Case Study: A Three-Helix Minibinder Against an Actinomycete PH Domain-Containing Protein

The target was a PH domain-containing protein from Actinomycetes. The binder was a minibinder of 64 residues whose contacts came from three helices. Structures and binding outcomes alike were computed from modeled complexes of the two chains; none was measured.

Target sequence: MATIETTQETVRIRLTRAEKFFGLLRDLEVPRAAITSVEAVPAGLAAVRGLRAPGLGLPGVRAVGTWRRRGEKTYVSVRRHQPAVRLRLTGQRFDTALIGTDDAARVAADLRPGG

Starting binder sequence: DILEIIKKSLKEFFKGRVKELKKNGFDGHERLFEIIESVFPEEDDEEEYKLVKSTLKEFVKENQ

The predicted pose of the binder on its target:
Amino acid sequence: MATIETTQETVRIRLTRAEKFFGLLRDLEVPRAAITSVEAVPAGLAAVRGLRAPGLGLPGVRAVGTWRRRGEKTYVSVRRHQPAVRLRLTGQRFDTALIGTDDAARVAADLRPGG
Amino acid sequence: DILEIIKKSLKEFFKGRVKELKKNGFDGHERLFEIIESVFPEEDDEEEYKLVKSTLKEFVKENQ
């Protein structure tokens, strides 16, 4: 599954080859300063909003790709039965990243601005 | 039937990938098999792998 690598200055989302292929995505690297909010969500798949363009959405199973709504472009890699981290971003190619991880609460705590 | 909806979603995805592969000069179905087999050794989800692979076989049979 996707991994979230953090340093003091950057966050890098590393996707598996399957996620890149099915999601039509690349790894995403953003400055920590670009993160305006961080939230751990208990059910990542249920948190997906908007229209898939492009990528793969399997109802009840997983979503990987780009989701778009109301001027919001979301980098998505989530699966059923998995919590996720939702990152809101400023000045990046995506406005939001929604990434499934078993460690969502720990990752969100590590990434919170000012915290 | 949720399984049939999932298979439909996969087949629509496969259809798009075959179209792009043919545009780039590949045999669409053969190349798609090769790609999917190459990317799944990195996945730890046996249920997803089985579903994707079986659905790909169905898709290819339906489009021969």

In the starting model, helix 1 of the binder lay along a nonpolar strip of the target. Its Ile2 and Ile5 touched the target's Pro59, Ile6 met Leu58 and Val61, and Leu10 met Leu56 and Leu58. Phe13 sat deeper, among the target's Phe21, Phe22, Gly55 and Leu56, and the binder's Arg17 lay against the target's Phe21 and Leu24. Helix 2 added Leu32 and Ile35 on Phe21, Phe40 on Phe22, and Ser38 and Val39 beside the target's Arg17. On helix 3, Glu47 and Glu48 formed salt bridges with the target's Arg80 and Arg62. The site was thus greasy in the middle, with arginines around it. Each mutant below was compared with the baseline, the best design up to that point.

1. The mutant carrying isoleucine 5 to leucine and glutamate 48 to phenylalanine looked, by prediction, like a far better binder than the baseline, and it became the new baseline. Leu5, on helix 1, still lay on the target's Pro59. On helix 3, Glu48 had paired with the target's Arg62; Phe48 instead covered Phe22, Leu56, Leu58 and Arg62. The broad nonpolar ring probably suited this greasy patch, although the two mutations were not separated. Nearby, the binder's Glu43 took up a salt bridge with Arg62.

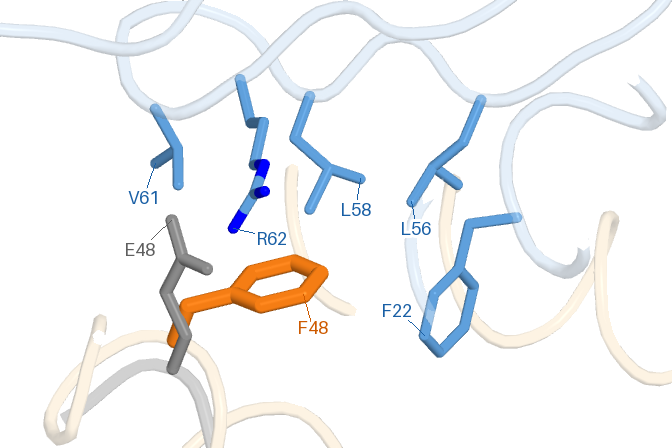
Glutamate 48 to phenylalanine, with the old side chain in gray, the new one in orange and the target's Phe22, Leu56, Leu58, Val61 and Arg62 in blue. Dashes in these pictures mark polar contacts in a single prediction; the text follows the consensus of the predictions, so the two can differ.

2. The form with phenylalanine 13 to tyrosine, serine 38 to valine and glutamate 42 to aspartate was predicted to grip the target far less tightly, and the baseline stood. On helix 1, Tyr13 hydrogen-bonded through its side chain to the backbone of the target's Phe21 and Phe22 but no longer packed against Phe21. On helix 2, Val38 kept only its backbone hydrogen bond to the target's Arg17, while Asp42 formed a salt bridge with that arginine. The added hydroxyl may have been unwelcome in a nonpolar pocket, even with hydrogen bonds to show for it.

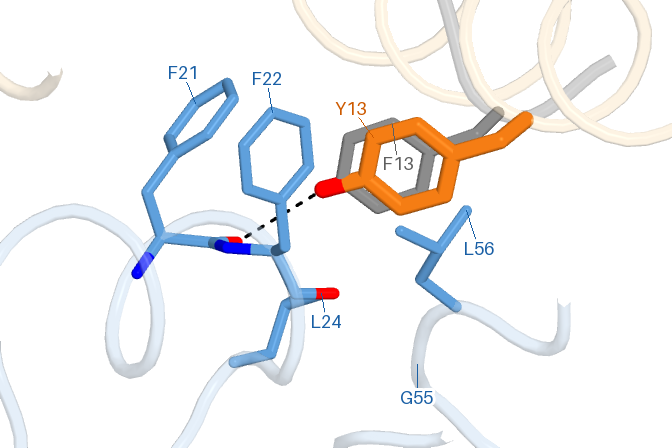
Phenylalanine 13 to tyrosine, shown with the target's Phe21, Phe22, Leu24, Gly55 and Leu56.

3. For the mutant with phenylalanine 13 to valine and glutamate 43 to tyrosine, binding was expected to be far weaker than the baseline's, so neither mutation was kept. In the baseline, Phe13 filled the space between the target's Phe21, Phe22, Gly55 and Leu56, and Glu43, in the loop after helix 2, paired with Arg62. The mutant's placement on the target was too uncertain for its new contacts to be read. Valine is much smaller than phenylalanine and probably left part of the pocket empty; the lost charge at position 43 may also have counted.

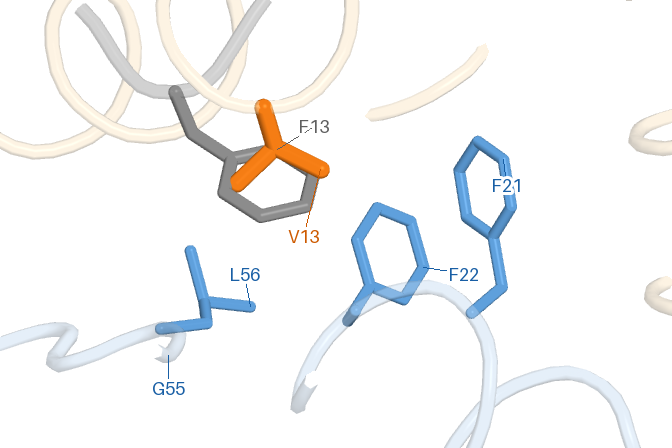
Phenylalanine 13 to valine, shown with the target's Phe21, Phe22, Gly55 and Leu56.

4. The effect of valine 39 to isoleucine and phenylalanine 40 to methionine on binding was predicted to be favorable, by a plain margin, and both were carried forward. On helix 2, Val39 had touched the target's Arg17 and Ala18; Ile39 kept both and reached Phe21 as well. Met40 stayed on Phe22, as Phe40 had. The slightly larger isoleucine probably added useful nonpolar contact, though the pair was tested together. The gain came despite Leu5 losing its contact with Pro59 and Ile6 its contact with Val61.

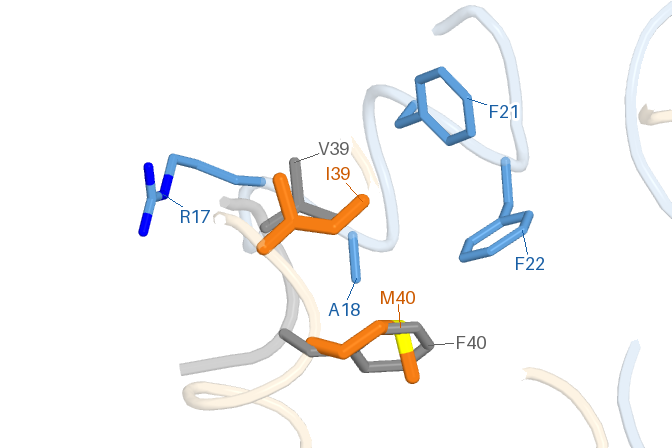
Valine 39 to isoleucine and phenylalanine 40 to methionine, shown with the target's Arg17, Ala18, Phe21 and Phe22.

5. Carrying isoleucine 2 to leucine, arginine 31 to lysine and serine 38 to glutamate, the binder was predicted to bind about as well as the baseline, which was retained. Leu2, near the start of helix 1, only grazed the target's Pro59, and position 31 on helix 2 had no lasting contact before or after. Glu38 kept the backbone hydrogen bond to the target's Arg17 and added a salt bridge to it. Opposite charges suit each other there, yet the contacts do not show why no gain followed.

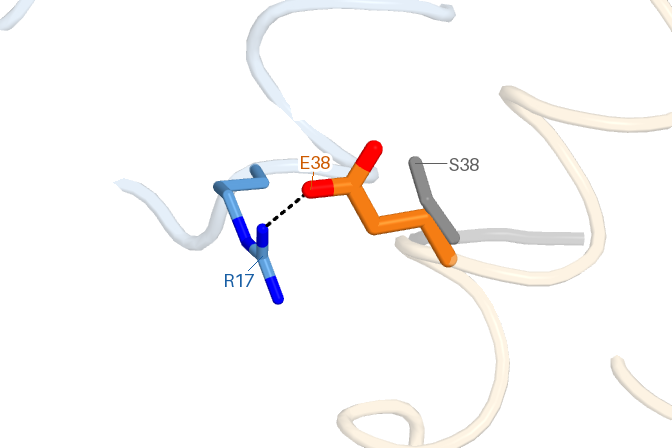
Serine 38 to glutamate, shown with the target's Arg17.

6. With phenylalanine 13 to tyrosine, arginine 17 to lysine and aspartate 44 to glutamate in place, the target was predicted to be engaged far worse than by the baseline, which stayed unchanged. Tyr13 again hydrogen-bonded to the backbone of the target's Phe21 and Phe22, but packed only on Phe22 and Leu56. Lys17, also on helix 1, kept Phe21 and lost Leu24. In the loop, Glu44 gave up Asp44's salt bridge with Arg79 and merely brushed Met1. A polar hydroxyl in the greasy pocket is again a plausible cost, but three changes were mixed here.

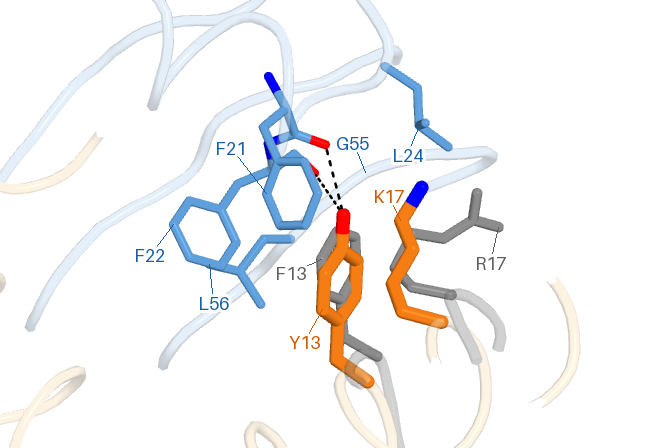
Phenylalanine 13 to tyrosine and arginine 17 to lysine, shown with the target's Phe21, Phe22, Leu24, Gly55 and Leu56.

7. The mutant with serine 9 to glutamate, glutamate 42 to lysine and aspartate 45 to glutamate looked, by prediction, like a worse binder than the baseline, and it was set aside. On helix 1, Ser9 had made only passing contact; Glu9 formed a salt bridge with the target's Arg52. On helix 2, Lys42 lost every contact Glu42 had made with the target's Arg17. The loop's Glu45 paired with Arg62 and Arg79, while Glu43 let go of Arg62. Placing a positive lysine near a positive arginine was probably unfavorable.

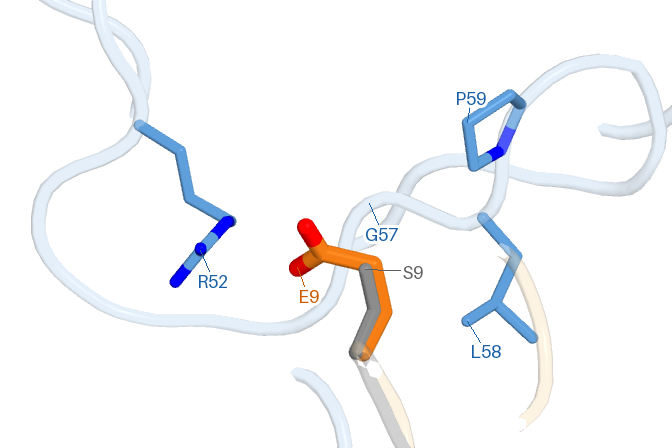
Serine 9 to glutamate, shown with the target's Arg52, Gly57, Leu58 and Pro59.

8. The form with isoleucine 6 to leucine, methionine 40 to histidine and glutamate 43 to alanine was predicted to grip the target far less tightly, and none of the three was adopted. Leu6, on helix 1, held the target's Leu58 and gained Val61. On helix 2, however, His40 lost Met40's contact with Phe22, and in the loop Ala43 could not replace Glu43's salt bridge with Arg62. The trouble more likely lay in those two losses, since histidine is more polar than methionine and alanine has no charge.

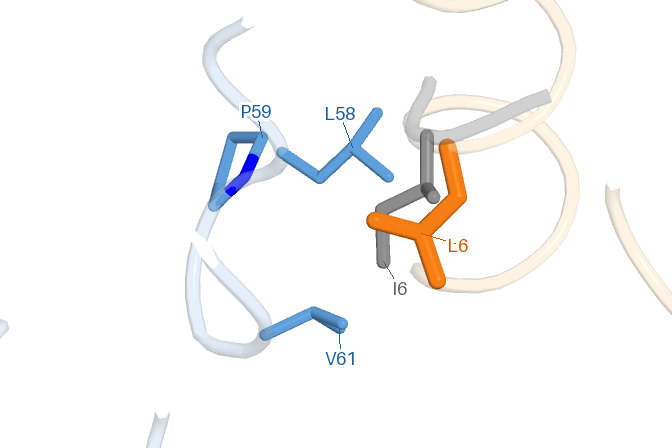
Isoleucine 6 to leucine, shown with the target's Leu58, Pro59 and Val61.

9. For the mutant with serine 9 to glutamate, serine 38 to glutamate and valine 52 to threonine, binding was expected to be plainly stronger than the baseline's, and all three mutations entered the new baseline. Glu9 formed a salt bridge with the target's Arg52, and Glu38 formed one with the target's Arg17 while keeping its backbone hydrogen bond. Thr52, on helix 3, stayed against Phe22 as Val52 had. Two new pairings of opposite charge probably helped, but no mutant isolated any of the three changes.

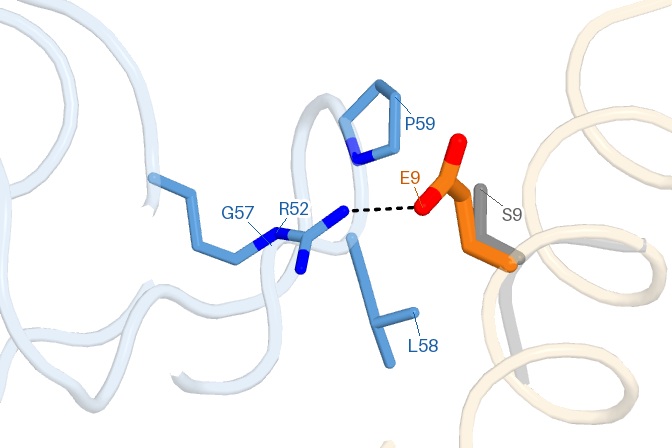
Serine 9 to glutamate, shown with the target's Arg52, Gly57, Leu58 and Pro59.

10. The effect of leucine 10 to methionine and aspartate 45 to histidine on binding was predicted to be strongly detrimental, and the baseline was kept. Leu10, on helix 1, had rested on the target's Leu56 and Leu58, and Asp45, in the loop, had paired with Arg62 and Arg79. No trustworthy arrangement of this mutant emerged, so its contacts cannot be compared. Methionine is nonpolar too, but longer and more flexible, and may have fitted less neatly; losing aspartate's negative charge is an equally open explanation.

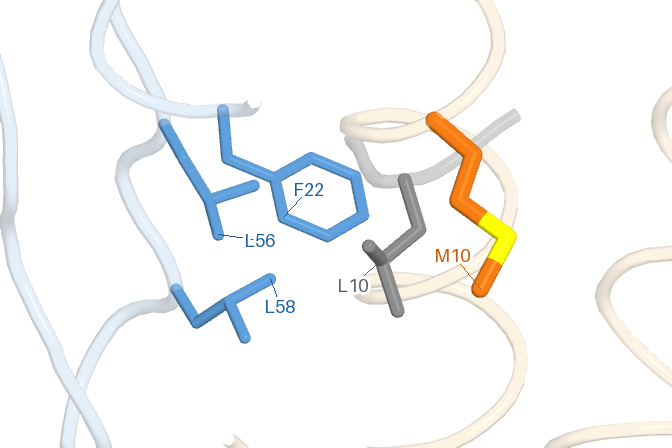
Leucine 10 to methionine, shown with the target's Phe22, Leu56 and Leu58.

11. Carrying phenylalanine 13 to glutamine and isoleucine 39 to glutamate, the binder was predicted to bind far worse than the baseline, which remained in use. Phe13 had packed among the target's Phe21, Phe22, Gly55 and Leu56, and Ile39, on helix 2, against Arg17, Ala18 and Phe21. The modeled position of the mutant was unreliable. Both replacements put polar groups where the baseline had nonpolar side chains, which probably weakened the greasy core of the interface.

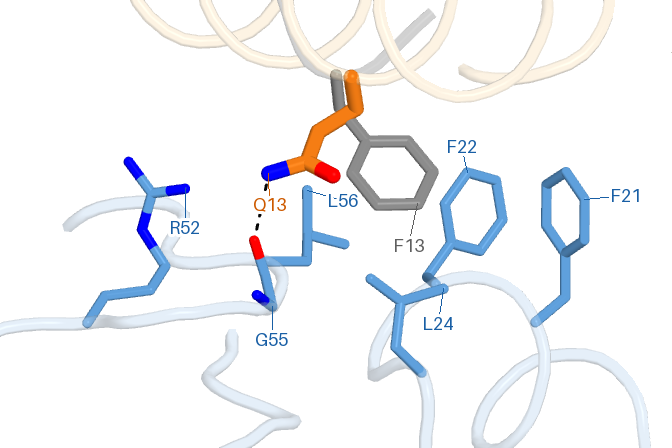
Phenylalanine 13 to glutamine, shown with the target's Phe21, Phe22, Leu24, Arg52, Gly55 and Leu56.

12. With phenylalanine 13 to arginine and glutamate 47 to isoleucine in place, the target was predicted to be engaged far worse than by the baseline, and both changes were dropped. The baseline's Phe13 occupied the nonpolar pocket, and its Glu47, on helix 3, formed a salt bridge with the target's Arg80. How the mutant would sit could not be modeled dependably. A charged arginine was probably a poor substitute in that pocket, while isoleucine had no charge to offer Arg80.

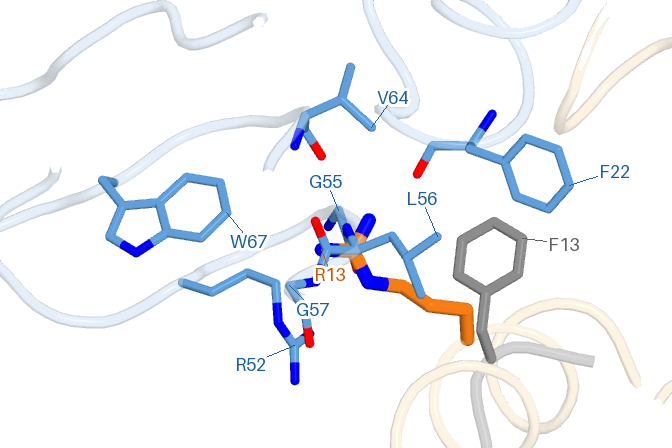
Phenylalanine 13 to arginine, laid onto the earlier design's pose, with the target's Phe22, Arg52, Gly55, Leu56, Gly57, Val64 and Trp67.

13. The mutant with phenylalanine 13 to leucine and glutamate 42 to leucine looked, by prediction, like a far worse binder than the baseline, and neither mutation was retained. Leu13 still touched the target's Phe21, Phe22 and Leu56 but not Gly55. Leu42 lost the salt bridge with the target's Arg17. Elsewhere, Ile36 came away from Phe22 and Asp45 from Arg62. Leucine is nonpolar but lacks an aromatic ring, which may explain part of the loss; the missing charge at position 42 may explain another.

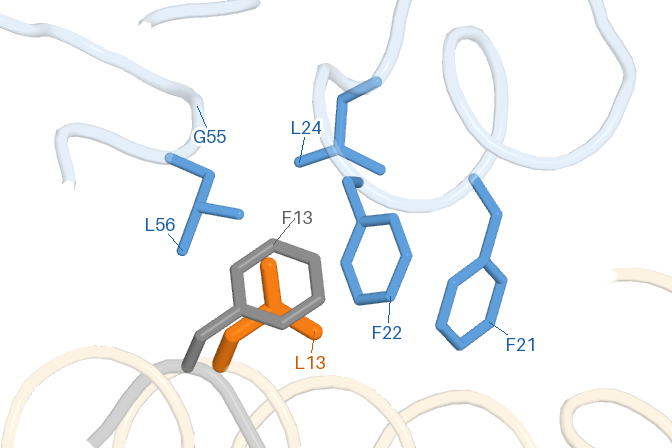
Phenylalanine 13 to leucine, shown with the target's Phe21, Phe22, Leu24, Gly55 and Leu56.

14. The form with leucine 5 to methionine, glutamate 9 to lysine and leucine 10 to glutamate was predicted to grip the target far less tightly, and the baseline was unchanged. All three positions lie on helix 1. In the baseline, Leu5 met the target's Pro59, Glu9 paired with Arg52, and Leu10 covered Leu56 and Leu58. The mutant's pose was too doubtful to interpret. Charges were probably misplaced twice, with lysine facing an arginine and glutamate facing leucines.

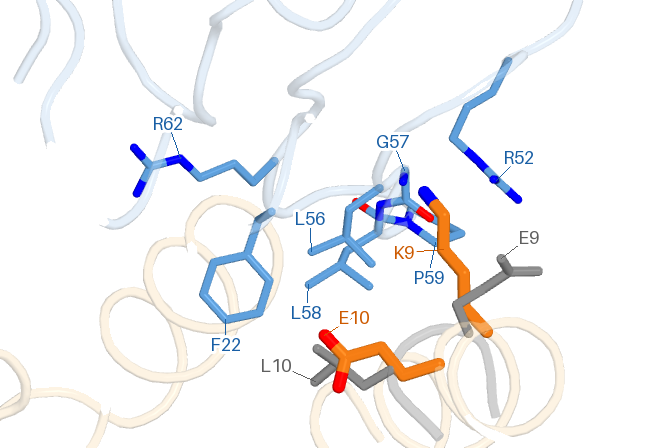
Leucine 10 to glutamate and glutamate 9 to lysine, laid onto the earlier design's pose, with the target's Phe22, Arg52, Leu56, Gly57, Leu58, Pro59 and Arg62.

15. For the mutant with glutamate 38 to aspartate and phenylalanine 48 to leucine, binding was expected to be roughly on par with the baseline's, so the baseline was left as it was. Asp38 preserved both the salt bridge and the backbone hydrogen bond to the target's Arg17. On helix 3, Leu48 kept Phe22 but lost Phe48's contacts with Leu56, Leu58 and Arg62. Leucine's nonpolar character was perhaps enough at this position, although the reduced contact alone would have suggested a loss.

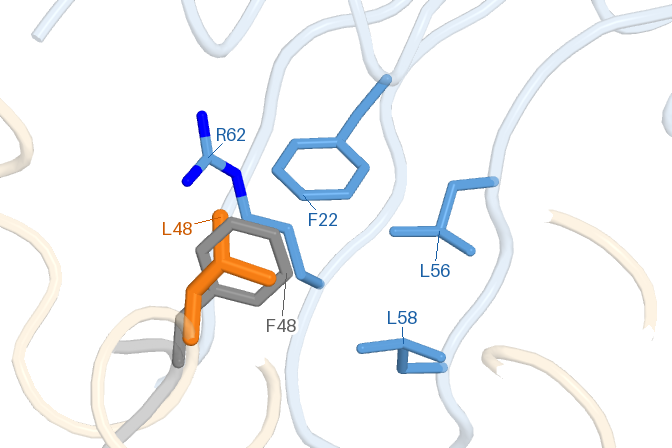
Phenylalanine 48 to leucine, shown with the target's Phe22, Leu56, Leu58 and Arg62.

16. The effect of arginine 17 to valine, glutamate 42 to aspartate and threonine 52 to asparagine on binding was predicted to be severely detrimental, and none was carried forward. The binder's Arg17, on helix 1, had lain along the target's Phe21 and Leu24; Glu42 had paired with the target's Arg17, and Thr52 had touched Phe22. No dependable pose was available for the mutant. Valine is far shorter than arginine and probably could not cover the same surface, though the other changes may have contributed.

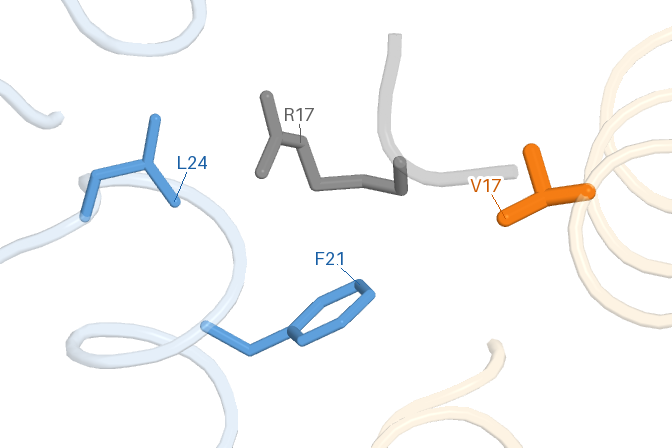
Arginine 17 to valine in the binder, laid onto the earlier design's pose, with the target's Phe21 and Leu24.

17. Carrying leucine 10 to threonine, aspartate 45 to threonine and glutamate 47 to glutamine, the binder was predicted to bind far worse than the baseline, which again stood. Leu10 had covered the target's Leu56 and Leu58, Asp45 had paired with Arg62 and Arg79, and Glu47 with Arg80. The mutant could not be placed with any certainty. It exchanged a nonpolar side chain for a smaller, more polar one and removed two negative charges facing arginines, any of which could have hurt.

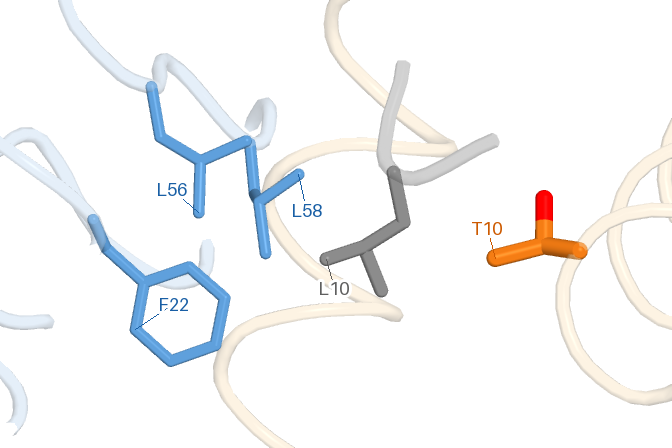
Leucine 10 to threonine, laid onto the earlier design's pose, with the target's Phe22, Leu56 and Leu58.

18. With leucine 32 to threonine and glutamate 47 to serine in place, the target was predicted to be engaged plainly worse than by the baseline, and the mutant was not adopted. On helix 2, Thr32 lost Leu32's contact with the target's Phe21; on helix 3, Ser47 lost the salt bridge with Arg80. Asp45 also released Arg79, and Leu51 released Val61. Serine has no charge to pair with an arginine, and threonine is smaller and more polar than leucine, so either change may have been costly.

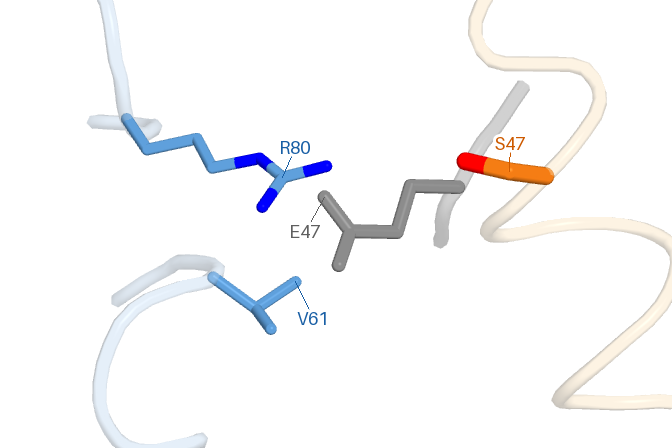
Glutamate 47 to serine, shown with the target's Val61 and Arg80.

The best design overall was therefore the ninth mutant, predicted to bind far better than the starting binder. It differed from the start by leucine 5, glutamate 9, glutamate 38, isoleucine 39, methionine 40, phenylalanine 48 and threonine 52.

Final binder sequence: DILELIKKELKEFFKGRVKELKKNGFDGHERLFEIIEEIMPEEDDEEFYKLTKSTLKEFVKENQ

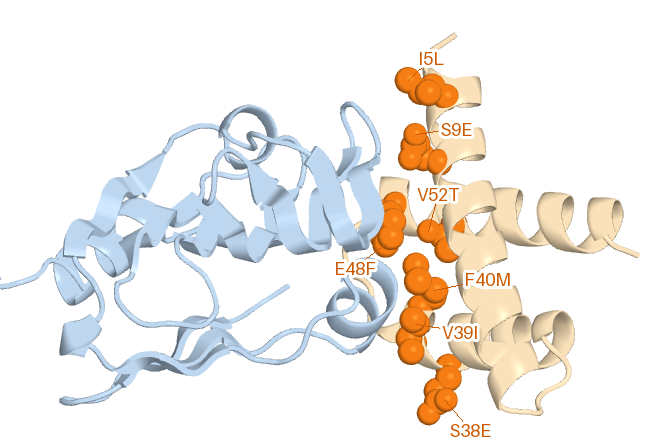
The whole final complex, with the target in pale blue, the binder in pale orange and the side chains that differ from the start as orange spheres.

What this target wants from a binder, as far as the predictions favor anything, is a nonpolar core ringed by negative charge. Position 13 gave the most consistent signal: phenylalanine was favored among the target's Phe21, Phe22, Gly55 and Leu56, and tyrosine, valine, leucine, glutamine and arginine all came out far worse, though always alongside other mutations. Leucine was likewise favored at position 10, against the target's Leu56 and Leu58, over methionine, threonine and glutamate. Nonpolar side chains also appeared to suit positions 5, 6, 32, 39 and 40. At position 48 a large nonpolar residue seemed suitable, and leucine may serve about as well as phenylalanine.

Around that core, acids matched the target's arginines: glutamate 9 with Arg52, glutamates 38 and 42 with Arg17, the acidic loop at 43 to 45 with Arg62 and Arg79, and glutamate 47 with Arg80. At position 38, aspartate looked as acceptable as glutamate. The binder's own Arg17 was an exception to the acidic pattern, lying over the target's Phe21 and Leu24; lysine and valine there appeared only in much weaker mutants.

The predictions advise against polar or undersized side chains in the core, lysine facing the target's arginines, and removal of the acids around the rim. Because most mutations were tested in company, the single-position lessons remain tentative, and a new salt bridge alone did not guarantee a predicted gain.